The target was the leucine-responsive regulatory protein from Pseudomonadota.

Target sequence: MLDQIDKNLLAALQENAHLTAQDLSERLNMSASQAGRRRQKLEAEGYIKTYRAHVDAARIGLNVQAFVQVHLATHGPEQARNFARMIELRPEITSVWTLTGDADYLLRVYCADLAALNVLIHDVILPHPTVARVQSQIVMDQLKQDAPLPT

Starting minibinder sequence: SYEERFFAISRRFRAAIDRDREEAKRLYRELVDLFEEFKASGLFREDAPPDSRGTAYMMESAIEGYENKYKAAQ

Computed backbone of the complex, before any changes:
Amino acid sequence: MLDQIDKNLLAALQENAHLTAQDLSERLNMSASQAGRRRQKLEAEGYIKTYRAHVDAARIGLNVQAFVQVHLATHGPEQARNFARMIELRPEITSVWTLTGDADYLLRVYCADLAALNVLIHDVILPHPTVARVQSQIVMDQLKQDAPLPT
Amino acid sequence: SYEERFFAISRRFRAAIDRDREEAKRLYRELVDLFEEFKASGLFREDAPPDSRGTAYMMESAIEGYENKYKAAQ
Repeated sequence: MLDQIDKNLLAALQENAHLTAQDLSERLNMSASQAGRRRQKLEAEGYIKTYRAHVDAARIGLNVQAFVQVHLATHGPEQARNFARMIELRPEITSVWTLTGDADYLLRVYCADLAALNVLIHDVILPHPTVARVQSQIVMDQLKQDAPLPT
Repeated sequence: SYEERFFAISRRFRAAIDRDREEAKRLYRELVDLFEEFKASGLFREDAPPDSRGTAYMMESAIEGYENKYKAAQ
């Protein structure tokens, strides 16, 4: 499906999305028109999903990063839909995964401070009828940022 | 805001539920009344901004969760 040239293109663009077709042509030893066509194909076929700025949370006042594990009281399609609706509507919750194992969901959250995290957990998540219990872990330091995906 | 007012009552309800059944009952009614006030305010509509829909859903779901706890306590 992907050839090695496409893999090298994805690696380069993950490091710097501002690379022009000329930049890519020089880096990957191909014509600018070929680099441009390959990039457009990768975008059209969904290998490149979107381009987004990465924002420094602390600089914009989001001083607490936490991971919140949620255990549901009961399981079923209605309960899952109700919980999903709640998480979609809370901007503090930036990522959500379903998990194997003990916890049903893992949430990544950003809050201004510990008081705001406490409000999210105790005033929003725990009162939700589907939620049995919550366990949170506050990030002390993030030692590695979102690294490029290996190609 | 409606959300902050709701949280304040919610905290009092949670503090009361195991110690003072009559206070918990009163506070539960206050939560329901505040949600009705919010719905009547015009901020609660299907085409409302996401913030308003999030507040409405949070209030509704929390009331349901508290109702379960209140009825389970008797």

All structures and binding outcomes described here were predicted by computation, and nothing was measured.

The first trial introduced Ser61Gly in helix 3 of the binder, and this was predicted to improve binding greatly over the starting design. Ser61 had rested against target His128, whereas Gly61 only grazed target Asn82, Pro127, His128 and Pro129. Binder Tyr57 gave up its hydrogen bonds to target His128 and the Asn82 backbone, and lay against Asn82 instead. New packing also appeared between binder Arg11 and target Asp123, and between binder Arg53 and target Leu89. Removing the side chain probably let the helix settle more comfortably against the target. This variant became the best design so far.

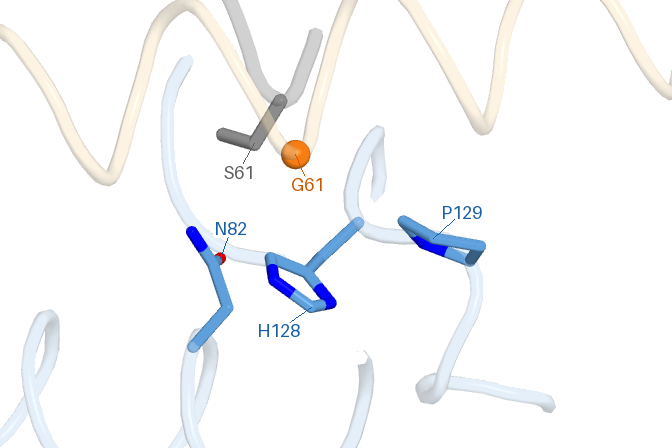
Ser61Gly is shown with the old side chain in gray, the new residue in orange, and target Asn82, His128 and Pro129 in blue. In every panel, a dashed line is a polar contact in that particular model; only those that persist from model to model count as bonds in the text.

The second trial added Arg11Tyr in helix 1 and Pro50Glu in helix 3. Relative to the best design so far, the pair was predicted to impair binding severely. Binder Arg11 had packed against target Asp123 and formed a salt bridge with it, while binder Pro50 had only brushed target Leu89. The variant could not be placed reliably on the target, so its contacts were unknown. Tyrosine cannot supply the positive charge for that salt bridge, but the effects of the two mutations could not be separated. Neither was kept.

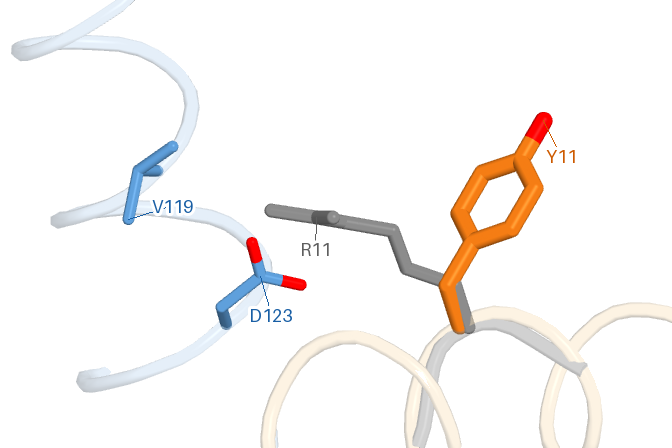
Arg11Tyr is shown near target Val119 and Asp123, with the variant laid onto the earlier design's pose.

In the third trial, Asp51Arg in helix 3 left predicted binding essentially unchanged. Binder Asp51 had made no consistent contact with the target, and the arginine brought a positive charge near target Arg90. Any repulsion was apparently minor, perhaps because a flexible side chain at the margin of an interface can turn toward solvent. The best design so far stayed as it was.

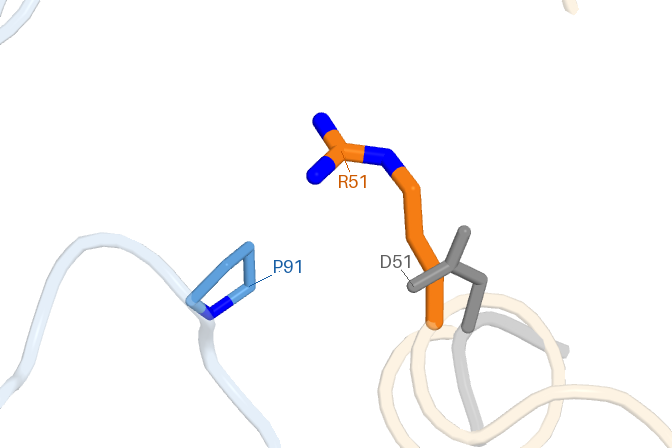
Asp51Arg is shown with target Pro91.

Arg11Glu, tested alone in helix 1 in the fourth trial, was predicted to impair binding strongly. The arginine's salt bridge and packing with target Asp123 disappeared, and the glutamate found no lasting partner. The mutation replaced a complementary charge with one that would repel the aspartate, which suggested that this part of helix 1 needed a basic side chain. Arg11 was retained.

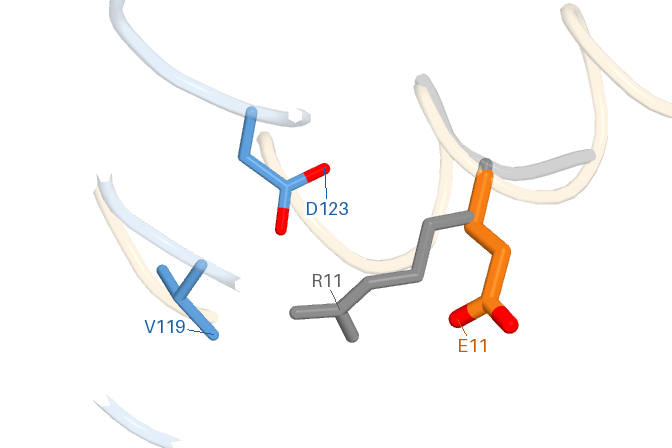
Arg11Glu is shown beside target Val119 and Asp123.

The fifth trial combined Arg11Ile in helix 1 with Arg53Ala in helix 3, and binding was predicted to be greatly impaired. Binder Arg11 had paired with target Asp123, and binder Arg53 had leaned on target Leu89. No dependable model of the new complex emerged. Both replacements were shorter and uncharged, and the result was consistent with a need for the Asp123 salt bridge, although Arg53Ala may also have contributed. Both mutations were dropped.

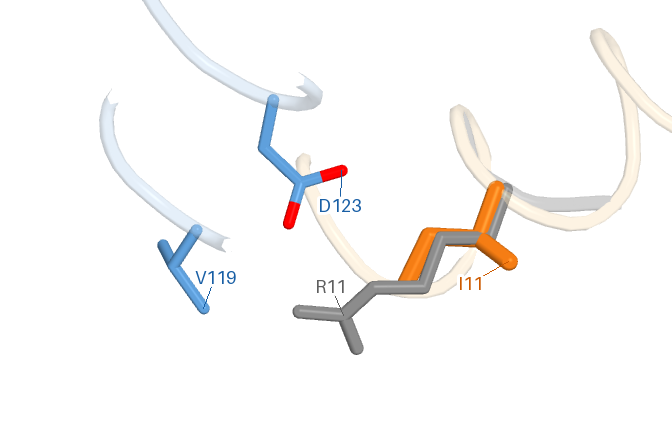
Arg11Ile is superimposed on the earlier design's pose, next to target Val119 and Asp123.

The sixth trial, Glu64Asn in helix 3, made no appreciable difference to predicted binding. Binder Glu64 had formed a hydrogen bond with target Gln79 and had packed against Gln79 and Pro129. Asparagine preserved the packing without the hydrogen bond, implying that neither that bond nor the negative charge contributed much. The best design so far kept Glu64.

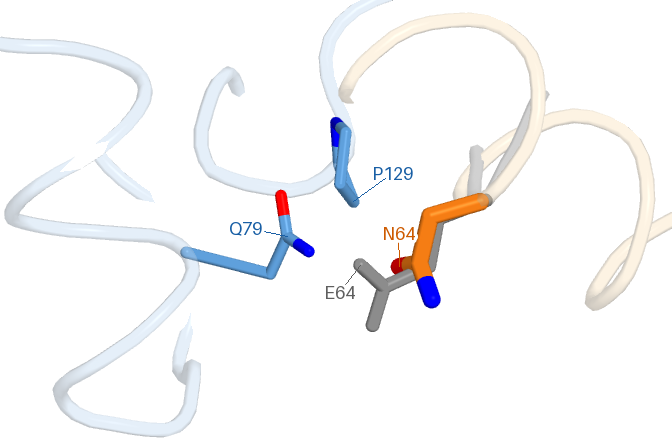
Glu64Asn is shown with target Gln79 and Pro129.

In the seventh trial, Met58Asn in helix 3 was predicted to impair binding sharply. Binder Met58 had lain against target Met86 and Val124, a nonpolar patch well suited to its long, flexible side chain. With asparagine, the position of the binder became uncertain. A shorter, polar group would probably cover this patch poorly and be costly to bury without hydrogen-bonding partners. The mutation was not adopted.

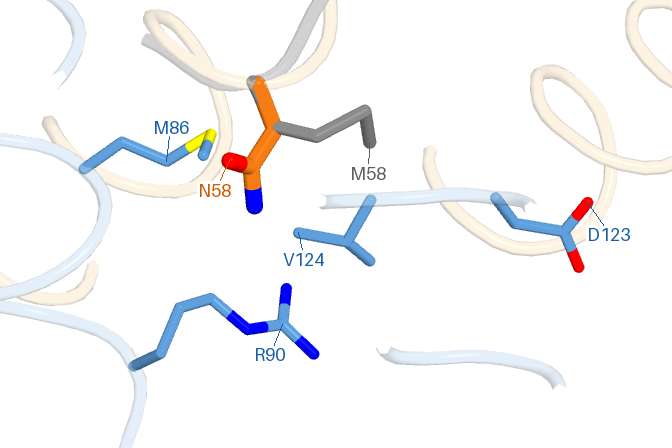
Met58Asn is overlaid on the earlier design's pose, among target Met86, Arg90, Asp123 and Val124.

The eighth trial paired Asp51Arg with Tyr70Ile, both in helix 3, and together they were predicted to improve binding. Binder Arg51 again lay near the like charge of target Arg90, and position 70 made no steady contact as either tyrosine or isoleucine. Because Asp51Arg alone had been neutral on the same background, the gain appeared to require Tyr70Ile, by itself or in combination. The contacts did not explain it. Both mutations were carried forward with Ser61Gly in the best design so far.

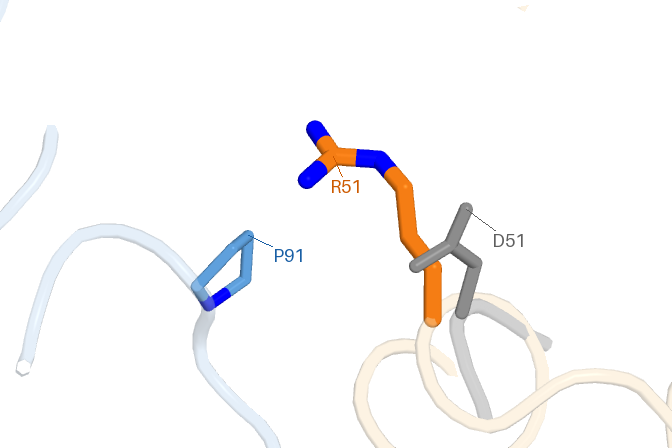
Asp51Arg, one mutation of the pair, is shown with target Pro91.

The ninth trial placed Gly61Tyr in helix 3, a change predicted to impair binding severely. Where glycine had only skimmed the surface, the tyrosine pressed against target Asn82, Met86 and His128 and formed a hydrogen bond with target Arg85. However, binder Tyr57 lost its packing with target Asn82, binder Met58 lost target Met86, and binder Glu60 lost its hydrogen bond to target Asn82. The ring seemed to make its own contacts at the expense of its neighbors. Together with the serine comparison, this suggested that there was little room at position 61, and glycine was kept.

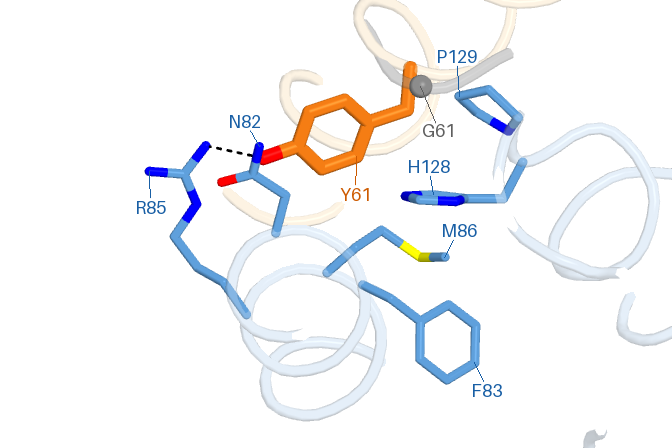
Gly61Tyr is shown with target Asn82, Phe83, Arg85, Met86, His128 and Pro129.

Ala56Gly in helix 3, the tenth trial, was predicted to improve binding. Neither the alanine nor the glycine made a persistent contact with the target, so the contacts offered no explanation. A small adjustment of the backbone beside binder Tyr57 and Met58 was possible but was not demonstrated. The mutation was incorporated into the best design so far.

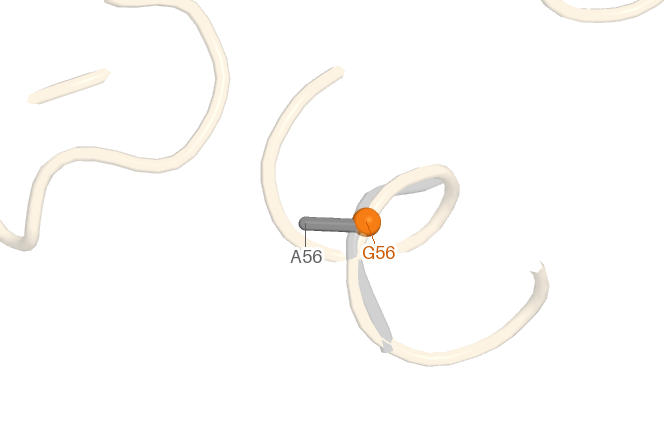
Ala56Gly is shown with no target residue close enough to be drawn.

The eleventh trial tested Met58Gly in helix 3, which was predicted to impair binding greatly. It removed the side chain that had covered target Met86 and Val124, and no reliable bound arrangement was obtained. Both a polar replacement and outright removal had now been costly, supporting the inference that the nonpolar bulk of binder Met58 anchored this helix. Glycine may also have made the helix less stable. Met58 stayed in place.

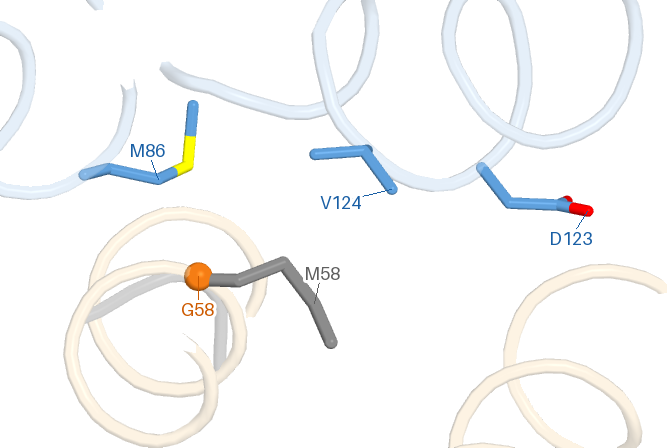
Met58Gly is laid onto the earlier design's pose, with target Met86, Asp123 and Val124.

With Arg29Gln in helix 2, the twelfth trial, predicted binding remained about the same. Neither residue engaged the target in a sustained way. The binder made its contacts through helices 1 and 3, so the loss of this charge presumably had little bearing on the interface. The mutation was not carried forward.

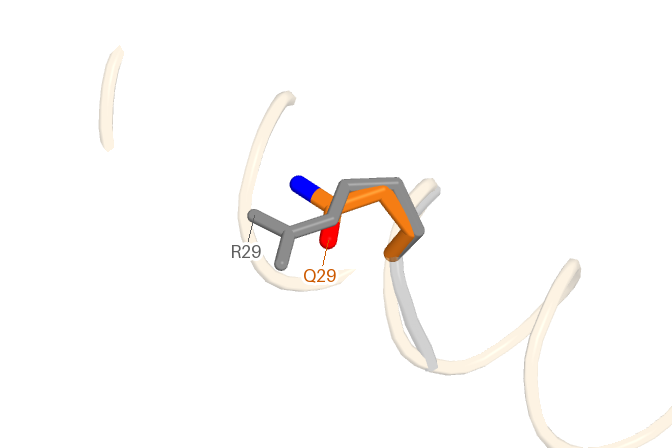
Arg29Gln is shown without target residues, as none lies near enough to be drawn.

In the thirteenth trial, Glu3Asp in helix 1 was predicted to impair binding. Aspartate maintained the salt bridge that glutamate had made with target Arg90. Farther along the helix, binder Ser10 gained packing and a hydrogen bond with target Asp123, while binder Arg11 lost its salt bridge to that residue. Reaching Arg90 with a side chain shorter by one methylene group may have shifted the helix and traded a valuable charge pair for a less useful contact. Glu3 was retained.

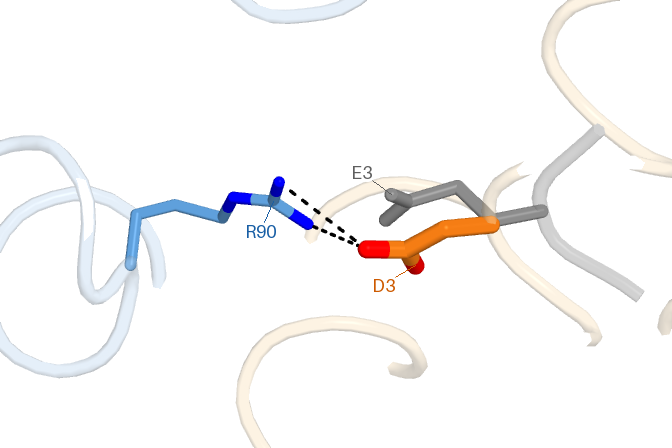
Glu3Asp is shown beside target Arg90.

The fourteenth trial combined Phe7Tyr in helix 1 with Glu64Pro in helix 3, and the combination was predicted to impair binding. Binder Tyr7 preserved the phenylalanine's packing against target Val119, Asp123 and Val124 and added a hydrogen bond to target Arg90. A backbone hydrogen bond also appeared between binder Tyr57 and target Asn82. Binder Pro64, however, lost the glutamate's contacts with target Gln79 and Pro129. Proline tends to distort helices, and the tolerated asparagine had kept the packing at this site, making Glu64Pro a plausible cause. Neither mutation was tested alone, so this remained uncertain, and both were discarded.

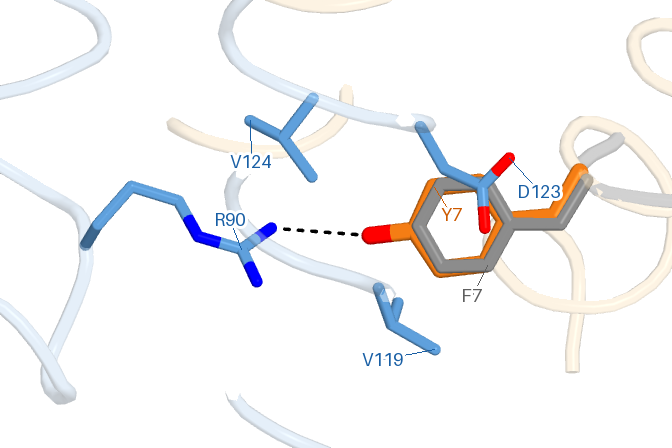
Phe7Tyr is shown with target Arg90, Val119, Asp123 and Val124.

Tyr57Arg in helix 3 followed in the fifteenth trial and was predicted to impair binding strongly. Binder Tyr57 had spread across target Asn82, Arg85, Met86 and Leu89. The arginine packed only against Arg85 and Met86 and put its positive charge close to that of Arg85. The hydrogen bond between binder Glu60 and target Asn82 was also lost. Reduced coverage of the target helix and charge repulsion probably both contributed, and the tyrosine was kept.

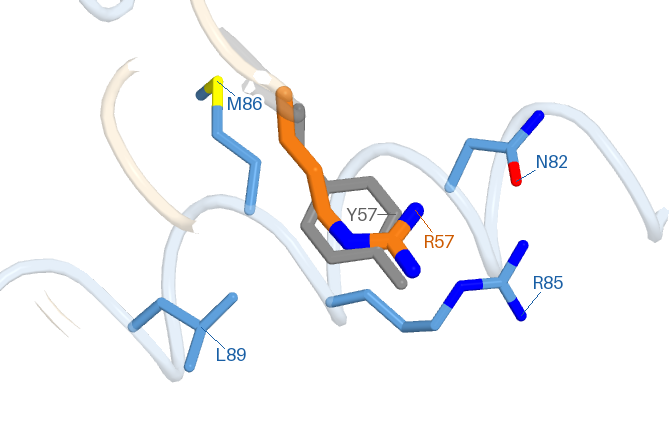
Tyr57Arg is shown against target Asn82, Arg85, Met86 and Leu89.

The sixteenth trial introduced Arg53Trp in helix 3, and binding was predicted to be impaired. In the best design so far, binder Arg53 made only glancing contact with target Leu89, and tryptophan did no more. The large ring thus gained no real packing against the leucine, but the contacts did not reveal why it fared worse. The mutation was set aside.

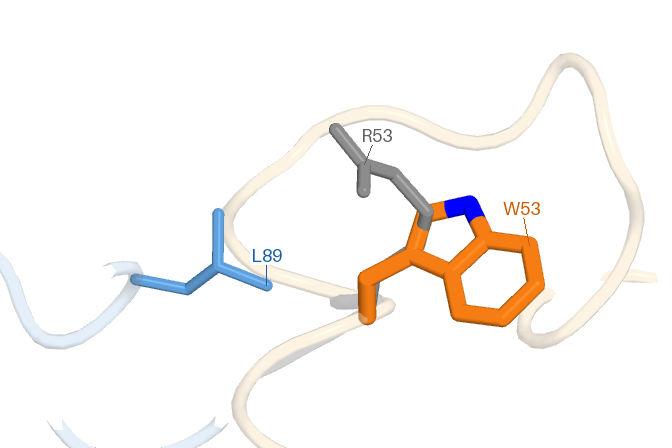
Arg53Trp is shown near target Leu89.

The seventeenth trial made two changes in helix 1, Glu3Trp and Arg11Ser, which together were predicted to impair binding severely. Binder Glu3 and Arg11 had formed salt bridges with target Arg90 and Asp123, respectively, and neither replacement carried a charge. The variant had no well-defined placement on the target. Loss of the charge pairing was a likely reason, although the share due to each mutation was unresolved. Neither was adopted.

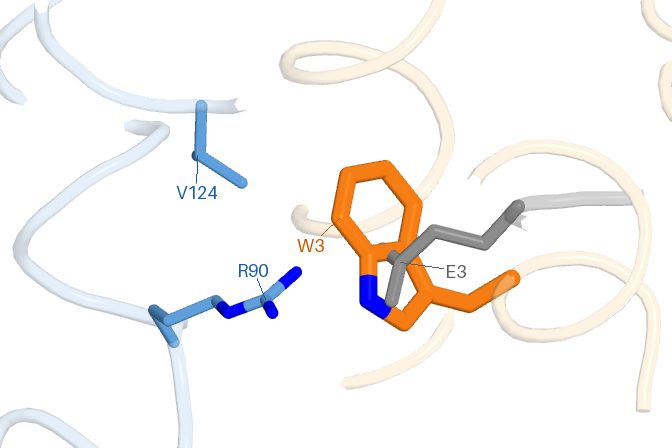
Glu3Trp is superimposed on the earlier design's pose, with target Arg90 and Val124.

In the eighteenth trial, Glu3Phe alone in helix 1 was predicted to impair binding greatly. The salt bridge with target Arg90 was lost, and the phenylalanine made no stable contact in its place. This penalty exceeded that of Glu3Asp, suggesting that negative charge mattered most at binder position 3 and that side-chain length mattered as well. Glutamate was retained.

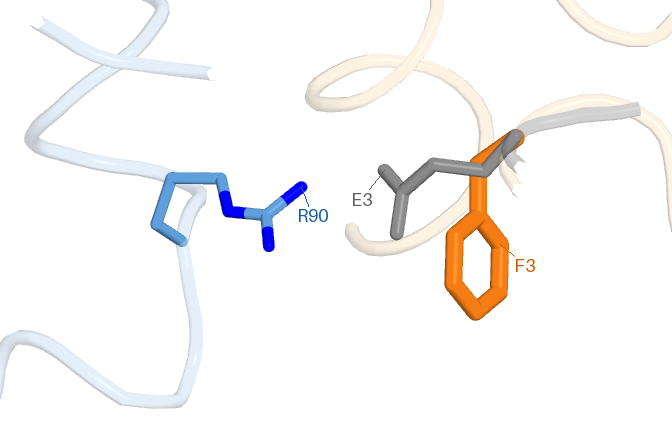
Glu3Phe is shown with target Arg90.

The best design overall was the variant from the tenth trial, which carried Asp51Arg, Ala56Gly, Ser61Gly and Tyr70Ile. Together these mutations were predicted to improve binding greatly over the starting design, and the interface was modelled with confidence.

Final sequence: SYEERFFAISRRFRAAIDRDREEAKRLYRELVDLFEEFKASGLFREDAPPRSRGTGYMMEGAIEGYENKIKAAQ

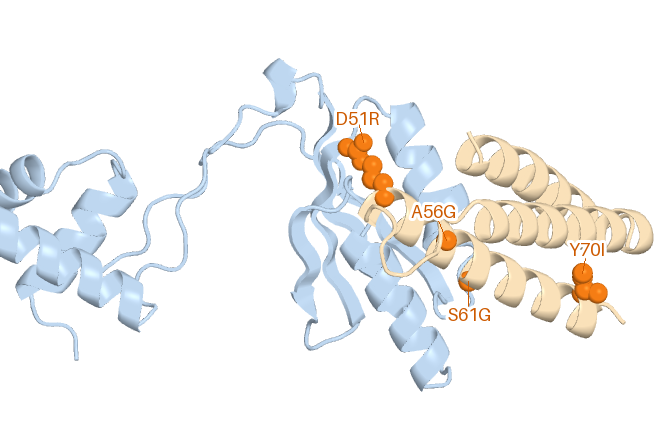
The whole final complex is shown with the target in pale blue, the binder in pale orange, and the side chains that differ from the start as orange spheres.

Across the series, the predictions favored a binder that combined complementary charges on helix 1 with close packing along helix 3. On helix 1, they favored glutamate at position 3 opposite target Arg90 and arginine at position 11 opposite target Asp123. Binder Arg14 also formed a salt bridge with Asp123, along with a hydrogen bond to the backbone of target His122, and binder Phe7 covered target Val119, Asp123 and Val124. Neither of these binder residues was varied on its own, so their importance was inferred from contacts alone.

On helix 3, the predictions favored the aromatic Tyr57 across target Asn82, Arg85, Met86 and Leu89, the long nonpolar Met58 against target Met86 and Val124, and glycine at position 61, where the helix passed the target loop containing His128. Binder position 64 accepted either glutamate or asparagine, both of which packed against target Gln79 and Pro129. Binder Glu60 and Tyr66 contacted target Asn82 and Pro127, respectively, but were not varied. Gly56 and the pairing of Arg51 with Ile70 were also favored in the binder, for reasons the contacts did not show.

The predictions argued against removing or reversing the charges at binder positions 3 and 11, shortening Glu3, making position 58 small or polar, placing a positive charge at position 57, and introducing a bulky ring at position 53 or 61. Proline at position 64 was suspect, though it was never isolated. Added contacts did not by themselves improve predicted binding, and variants that gained them fared worse when they also gave up established salt bridges or packing.